The target is an acetyltransferase domain containing protein.

Target sequence: MGIVVRRITCREAWENPAWPKIVKEYGEDVRYPDLEPDPDYQEYLWLEIKGTLHSVGAFDDDRLVGFVNYVTTTIPHFKAKRLASSESLWVDLDYRKGGVGRALIEAAERFAKEDGCYGFYWGVKKGTRAEKLFEKVATPMNVLFWKKL

Starting minibinder: MDEEELEKEAERFVEDILAAVFPKISELTEEEIESLAKKVAELIKANPELYEFSKRYLEEILEKPDWEDKKREIFVKAVLKYL

Predicted complex (target, then binder):
């Protein structure tokens, strides 16, 4: 595969020429009926600086064609377990049959393990190709429901 | 990108970092500020094309008189120490 997958920074993602397209397309993918996406760059940067947020990018030359963001945390219910949790996963439509998504997932899991994570929660939208992928490689643990208050 | 554009980009990069950190800095101990500054220095080093301009801009920021929040000054000094 001629695609390079590596750790990236928030700045690298946001400054990439493809970023406006990515924000628009991914925003539509993750929209809830009554919740508009409005990414807060300063908060992403803060979380990155704290070491809580981690980013992985897939590049075709200098073009960002896929990314994963994940957060790391401990949850008191699982004493002493550092866990990763996906924040976002996106692959350009033109690249979805070339293994980029799998490469991003595997890289994120490898990086999280290197950072001391015991496990990785993957959240994906129901009815998508990502759901079918994860059904093969991970254990379904929870169902996430949305309710506006 | 020419040097003038890189310099302006580095200034924007540093300003984004400060905007992310400064609103939260009063809640941190000096030890936490030191740890955070080390991580910020690593972030700046991860952008080597902006490194020299970013360092210079931070030095210029540190030369400002009369810091309203001492912890902000401690943070900037610490970032420069780790660069």
């Amino acid at each position: 595969m001629g695609i390079v997958v590596r750790r990236i920074t928030c700045r690298e993602a946001w400054e990439n020429p493809a970023w406006p397209k990515i924000v628009k397309e991914y925003g539509e993918d993750v929209r809830y009926p009554d919740l508009e996406p409005d990414p807060d760059y300063q908060e992403y940067l803060w979380l990155e600086i704290k070491g809580t947020l981690h980013s992985v990018g897939a590049f075709d030359d200098d073009r960002l064609v896929g990314f994963v963001n994940y957060v790391t945390t401990t949850i008191p219910h699982f004493k002493a377990k550092r866990l990763a949790s996906s924040e976002s996963l996106w692959v350009d439509l033109d690249y979805r049959k070339g293994g980029v998504g799998r490469a991003l997932i595997e890289a994120a899991e490898r990086f999280a393990k290197e950072d001391g994570c015991y496990g990785f929660y993957w959240g994906v939208k129901k009815g998508t190709r990502a759901e079918k992928l994860f059904e093969k490689v991970a254990t379904p643990m929870n169902v996430l429901f949305w309710k506006k208050l | 990108m020419d040097e003038e554009e890189l310099e302006k980009e580095a200034e924007r990069f540093v300003e984004d970092i400060l905007a992310a950190v400064f609103p939260k800095i009063s809640e941190l101990t000096e030890e936490e500020i030191e740890s955070l500054a080390k991580k910020v220095a690593e972030l700046i080093k991860a952008n080597p094309e902006l490194y020299e301009f970013s360092k210079r801009y931070l030095e210029e920021i540190l030369e400002k008189p009369d810091w309203e929040d001492k912890k902000r000054e401690i943070f900037v000094k610490a970032v420069l120490k780790y660069l």

Every structure and binding effect described here comes from computation, not from measurement.

What happens if the binder takes Ala20 to Phe, Leu36 to Phe and Leu50 to Tyr? Ala20, in helix 1, rests against the target's Gln42, Leu45 and Trp46. Leu36, in helix 2, meets target Trp46, Ile49 and Lys50, while Leu50, in helix 3, meets target Arg11.

Prediction: The mutant scores far below the starting design, which remains the baseline. No reliable pose emerges. The aromatic rings may be too bulky, particularly where only an alanine lay against the target helix.

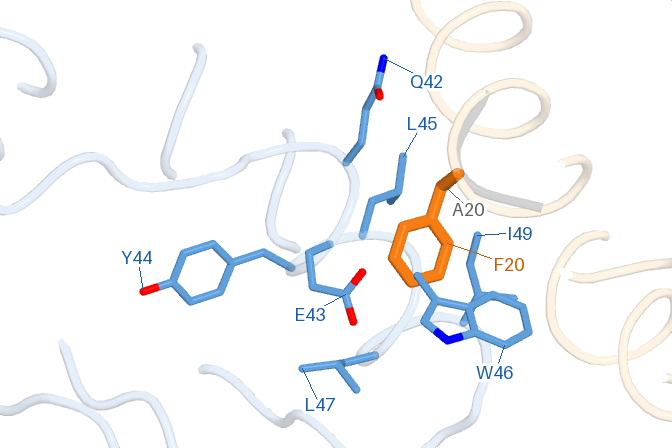
Ala20 to Phe, overlaid on the earlier pose near target Gln42, Leu45 and Trp46, with the old side chain gray, the new one orange and the target blue. Throughout, dashed lines are the polar contacts of just the one model drawn; the text goes by what most predictions agree on, which may be fewer bonds.

How do Asp16 to His and Ala20 to Ser fare? In helix 1, Asp16 lies against target Tyr41, one turn from Ala20 and its target partners Gln42, Leu45 and Trp46.

Prediction: This mutant is far inferior by the score, with no dependable placement. Serine adds little bulk, but its hydroxyl may suit a largely nonpolar spot poorly. His16 could equally be responsible.

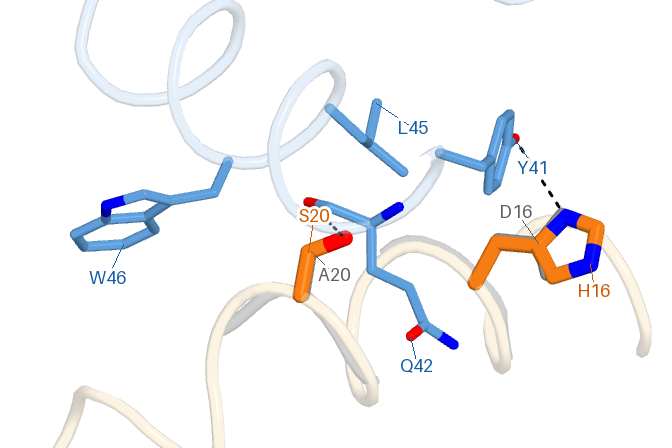
Ala20 to Ser and Asp16 to His beside target Tyr41, Gln42, Leu45 and Trp46.

What about Ile17 to Tyr with Ala20 to Met? Ile17, also in helix 1, touches target Ile49, and Ala20 faces target Gln42, Leu45 and Trp46.

Prediction: The pair is predicted to destabilize the complex greatly, and the binding geometry becomes uncertain. Both side chains grow, which may hold helix 1 away from the target.

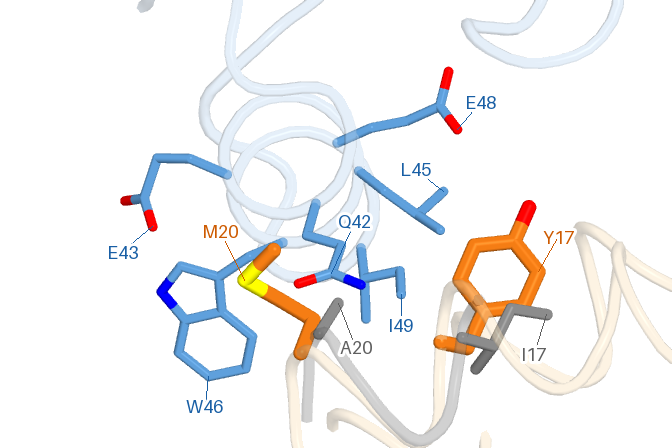
Ala20 to Met and Ile17 to Tyr, superimposed on the earlier pose near target Leu45, Trp46 and Ile49.

Further along helix 1, what do Val21 to Ala and Lys24 to Val do? Both original residues lean on target Trp46, and Lys24 also forms a salt bridge with target Glu43.

Prediction: The modelled interface deteriorates. Val24 still meets Trp46 but cannot make the salt bridge, and Ala21 only grazes the ring. Binder Ala20 trades its packing on target Gln42 for a backbone hydrogen bond. Thinner coverage of the tryptophan is a plausible cause.

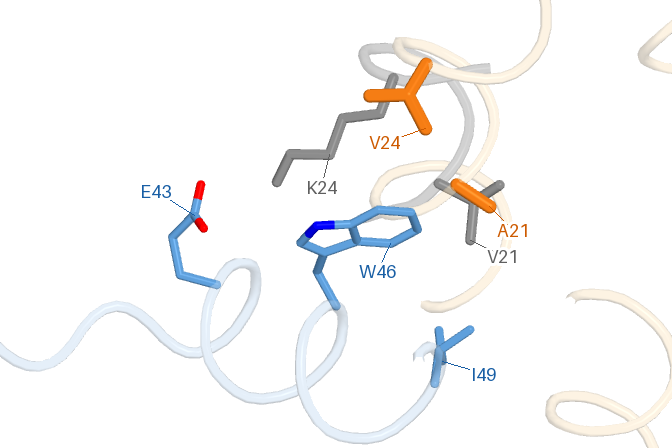
Lys24 to Val and Val21 to Ala near target Glu43, Trp46 and Ile49.

Suppose we make Glu9 to Leu and Asn47 to Val? Glu9, in helix 1, pairs with target Arg11 but sits near the like-charged target Glu15. Asn47, in a loop, hydrogen-bonds to the same arginine.

Prediction: The mutant scores far below the baseline. Neither new residue holds a contact, and binder Asp16, Ala20 and Leu36 lose packing on target Tyr41, Gln42 and Lys50, respectively. Stripping polar partners from Arg11 probably costs more than any relief of repulsion returns.

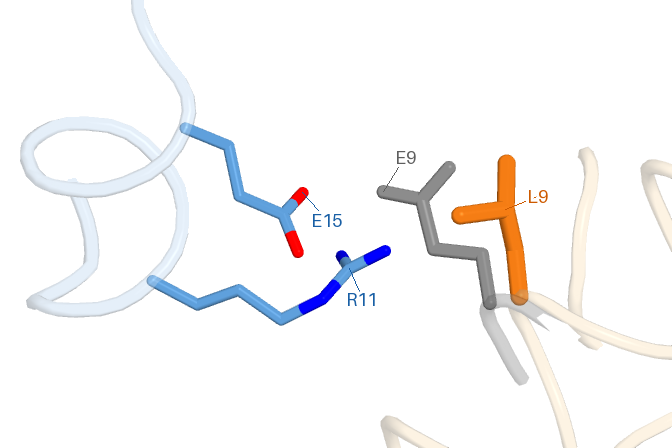
Glu9 to Leu beside target Arg11 and Glu15.

Where do Lys39 to Asn, Arg56 to Ala and Glu68 to Lys leave us? Lys39, in helix 2, lies along target Ile49 and Lys50 and hydrogen-bonds to the latter's backbone. Arg56, in helix 3, and Glu68, in a loop, have no lasting target contact.

Prediction: The mutant is superior by the score and becomes the baseline. Asn39 bonds to the backbone of target Ile49 instead, the other two positions stay off the interface, and binder Ala20 loses its packing on target Gln42. A short, neutral amide may suit the end of this target helix, although the distant mutations could also contribute.

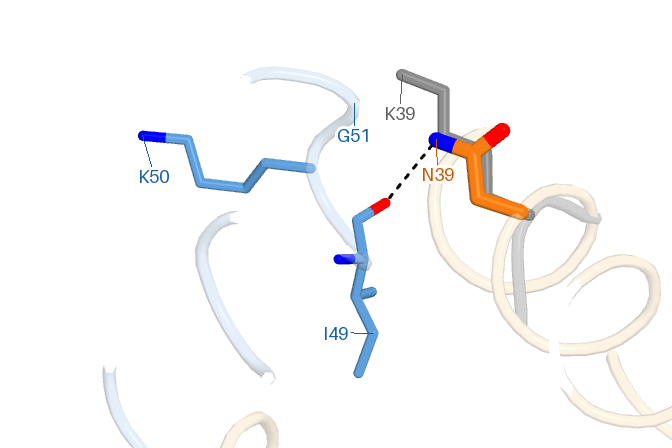
Lys39 to Asn near target Ile49, Lys50 and Gly51.

What follows from Lys24 to His, Leu36 to Val and Asn47 to Asp? On the target, Lys24 engages Glu43 and Trp46, Leu36 touches Trp46, Ile49 and Lys50, and Asn47 hydrogen-bonds to Arg11.

Prediction: The modelled interface improves, and all three mutations are carried forward. His24 gives up the salt bridge but both packs against Trp46 and hydrogen-bonds to it. Val36 keeps Trp46 and Ile49, and Asp47 forms a salt bridge with Arg11. Binder Glu49 and Leu50 loosen from Arg11, as does binder Ile17 from target Ile49. The new charge pair and the ring beside the tryptophan are plausible gains, but their shares cannot be separated.

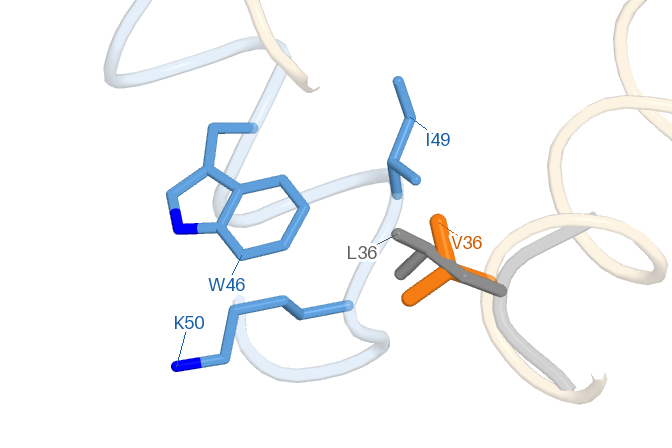
Leu36 to Val beside target Trp46, Ile49 and Lys50.

How does the complex respond to Glu9 to Pro and Leu50 to Met? Glu9 pairs with target Arg11, close to target Glu15, while Leu50 now only brushes the arginine.

Prediction: This mutant scores below the baseline. Met50 is just as marginal, and Pro9 makes no persistent contact. Proline removes the charge and tends to disrupt helices, so it is the likelier cause.

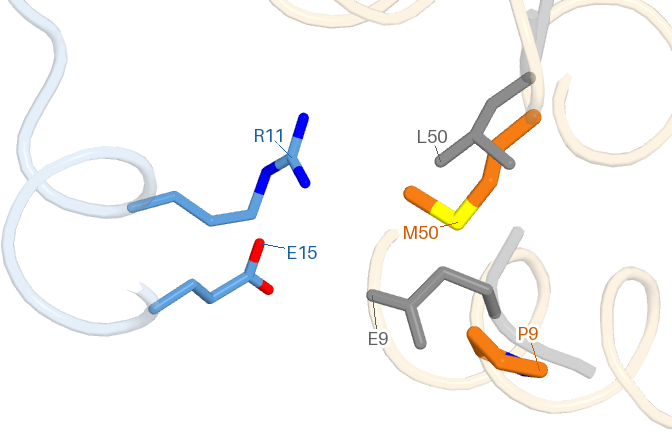
Glu9 to Pro and Leu50 to Met near target Arg11 and Glu15.

Within helix 1, what comes of Arg12 to Pro, Phe13 to Tyr and Ile17 to Glu? Arg12 forms a salt bridge with target Glu15, Phe13 rests on target Arg11, and Ile17 lightly touches target Leu45 and Ile49.

Prediction: Strong destabilization of the complex is predicted, and no trustworthy pose remains. Proline may kink the helix as it removes the salt bridge, and glutamate brings charge to a nonpolar patch. The tyrosine's part is unknown.

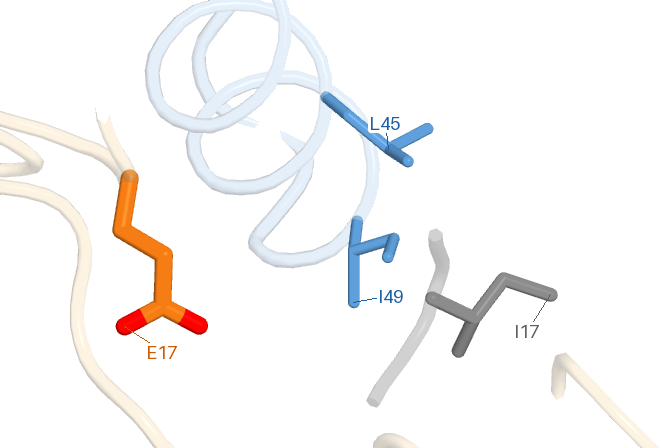
Ile17 to Glu, placed on the earlier pose near target Leu45 and Ile49.

What is the effect of Glu59 to Gln, in helix 3, and Asp66 to Pro, in a loop? Neither original residue keeps contact with the target.

Prediction: The mutant scores about level with the baseline, which stands. Both replacements also stay clear of the target, probably explaining the indifference.

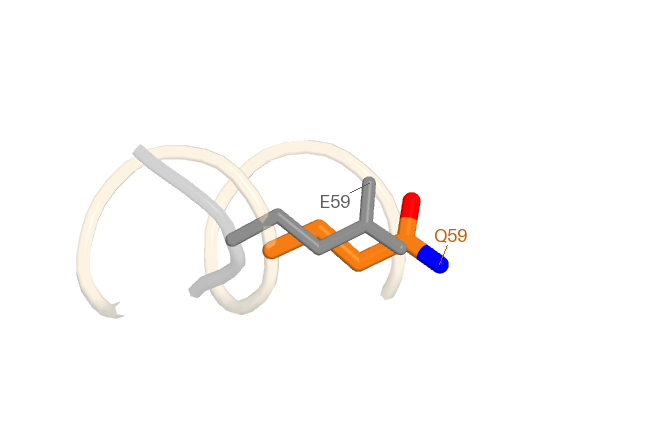
Glu59 to Gln, with no target residue near enough to be drawn.

And Ile17 to Val, Val21 to Ser and His24 to Gln? Ile17 skims target Leu45 and Ile49, Val21 presses on target Trp46 and Ile49, and His24 has its packing and hydrogen bond with Trp46.

Prediction: By the score, this mutant is inferior. Val17 remains marginal, Ser21 loses Ile49, and Gln24 touches Trp46 without the hydrogen bond. Binder Asn39 gains packing on Ile49, while binder Leu43 shifts from it to target Glu48. As with alanine earlier, serine at position 21 may offer too little nonpolar surface.

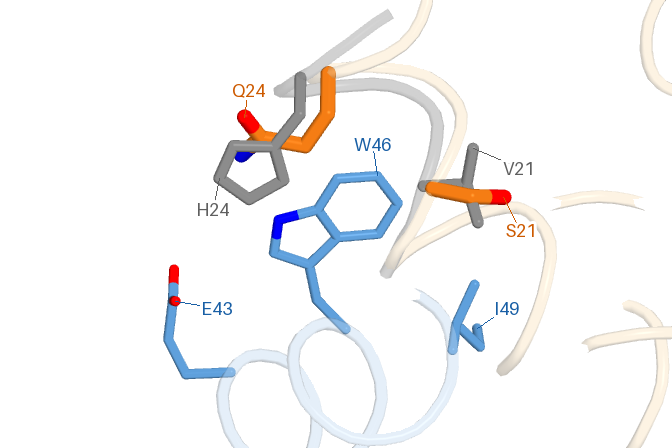
Val21 to Ser and His24 to Gln near target Glu43, Trp46 and Ile49.

What should we expect from Ala19 to Leu, Asn39 to Lys and Leu43 to Lys? Ala19, in helix 1, touches target Gln42. In helix 2, Asn39 bonds to the backbone of target Ile49, and Leu43 lies against that isoleucine.

Prediction: The modelled interface is essentially unchanged in quality, so the baseline stays. Leu19 keeps Gln42, Lys39 bonds to the backbone of target Lys50, and Lys43 adds a salt bridge with target Glu48 while retaining Ile49. Binder Val21 loses Ile49. Gains and losses may cancel, and asparagine at 39 does not look essential.

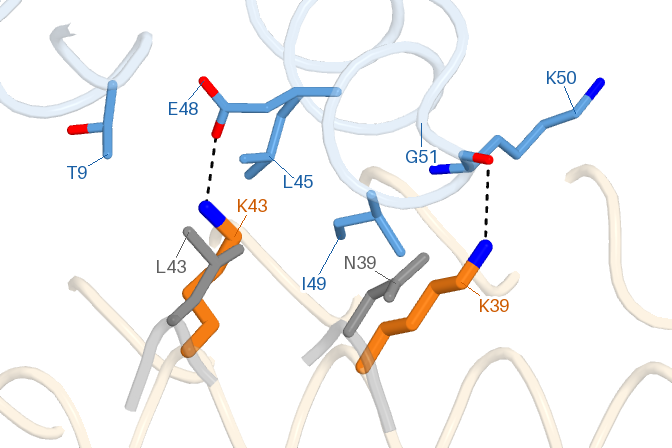
Leu43 to Lys and Asn39 to Lys near target Glu48, Ile49 and Lys50.

How do Val40 to Ala and Glu73 to Lys compare with the baseline? Val40, in helix 2, sits against target Ile49, whereas Glu73, in helix 4, has no regular target partner.

Prediction: The pair is predicted to stabilize the complex and enters the baseline. Ala40 hardly reaches Ile49, but binder Ile17 and Asn39 now pack against it, and binder Leu43 gains target Glu48. The smaller side chain may let its neighbors settle closer. Lys73 makes no steady contact, though a charge effect remains possible.

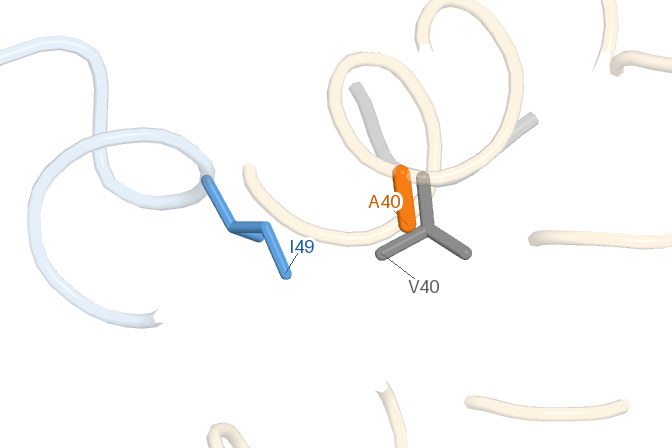
Val40 to Ala beside target Ile49.

What do we get from Phe13 to Met and Ser26 to Gly, both in helix 1? Phe13 lies on target Arg11, and Ser26 has no stable target contact.

Prediction: The score is about the same, and neither mutation is kept. Met13 still covers Arg11, suggesting that a flexible nonpolar chain can replace the ring. Gly26 stays off the interface, and binder His24 loses its hydrogen bond to target Trp46 without evident cost.

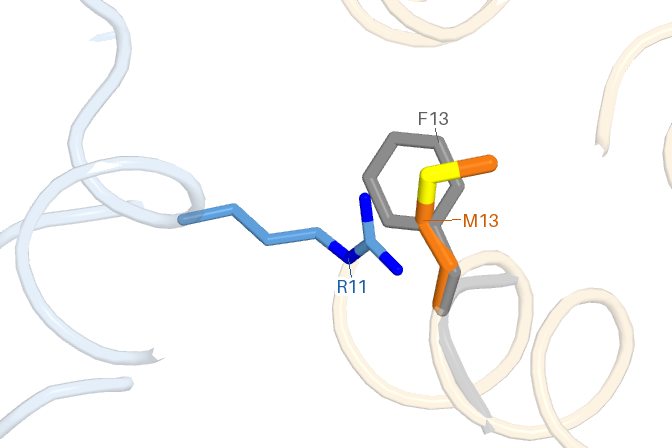
Phe13 to Met beside target Arg11.

What happens with Ala19 to Ile and Leu43 to Phe? Ala19 touches target Gln42, and Leu43 spans target Thr9, Glu48 and Ile49.

Prediction: The modelled interface deteriorates. Both positions keep their partners, and Ile19 adds a backbone hydrogen bond to Gln42. However, binder Asp16 loses target Tyr41, His24 its bond to target Trp46, and Asn39 its packing on target Ile49. Since Leu19 and Lys43 were tolerated, the trouble may be stiffer shapes nudging the helices out of place.

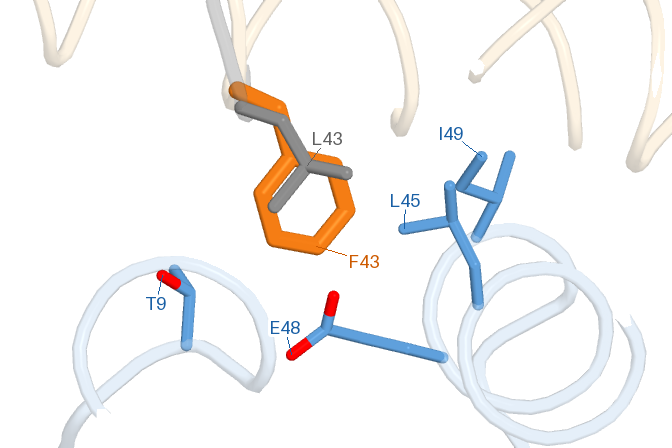
Leu43 to Phe near target Thr9, Leu45, Glu48 and Ile49.

How does Phe13 to Met behave alongside Leu58 to Ala? Phe13 rests on target Arg11, while Leu58, in helix 3, holds no target contact.

Prediction: This mutant roughly ties the baseline, which is retained. Met13 again covers Arg11, and Ala58 stays out of contact. Binder Glu9 loses its salt bridge with Arg11, so that bond may be dispensable when the arginine's other partners remain.

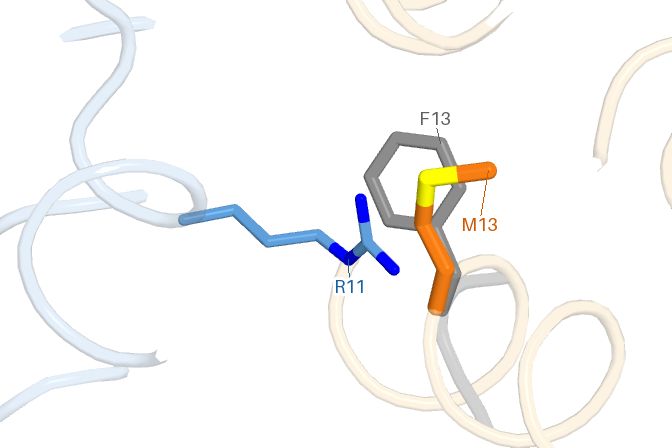
Phe13 to Met next to target Arg11.

What about Ala20 to Leu with Leu50 to Asp? Ala20 now nestles against target Leu45 and Trp46, and Leu50 grazes target Arg11.

Prediction: The mutant scores far below the baseline. Leu20 meets target Gln42 and Leu45 but loses Trp46, and Asp50 finds no partner. Binder Phe13 gains Leu45, while Glu9 leaves target Arg11 and Glu15, and Asp16 leaves target Tyr41. Leucine probably displaces helix 1, though Asp50 may share the blame.

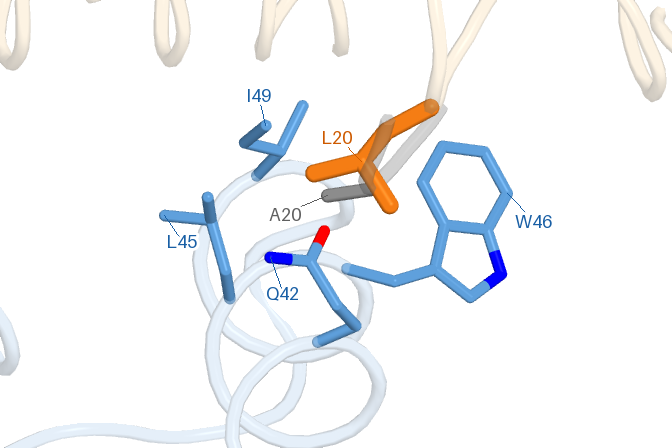
Ala20 to Leu among target Gln42, Leu45, Trp46 and Ile49.

The best design carries Lys24 to His, Leu36 to Val, Lys39 to Asn, Val40 to Ala, Asn47 to Asp, Arg56 to Ala, Glu68 to Lys and Glu73 to Lys. It scores far above the start, with a confidently predicted interface.

Final sequence: MDEEELEKEAERFVEDILAAVFPHISELTEEEIESVAKNAAELIKADPELYEFSKAYLEEILEKPDWKDKKRKIFVKAVLKYL

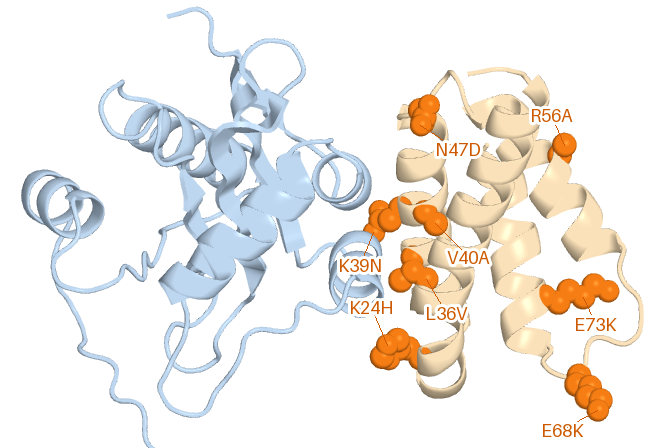
The whole final complex, with the target pale blue, the binder pale orange and the side chains that differ from the start as orange spheres.

So what does this target want? The predictions favor a close, mostly nonpolar fit around its Leu45, Trp46 and Ile49. On the binder, that means alanine at 20, aliphatic side chains at 17, 21 and 43, compact ones at 36 and 40, and histidine at 24 against the tryptophan. Position 39 suits a hydrogen-bond donor for the target backbone, while Asp16 and Ala19 meet target Tyr41 and Gln42. For target Arg11, the predictions favor acidic partners at binder positions 9 and 47, with phenylalanine or methionine at 13.

They disfavor replacing Ala20, shrinking Val21, adding aromatic bulk along the contact face, placing charge at 17, putting proline in helix 1 and exchanging the polar partners of Arg11 for nonpolar ones. Because every mutant combines mutations, each of these preferences is an inference.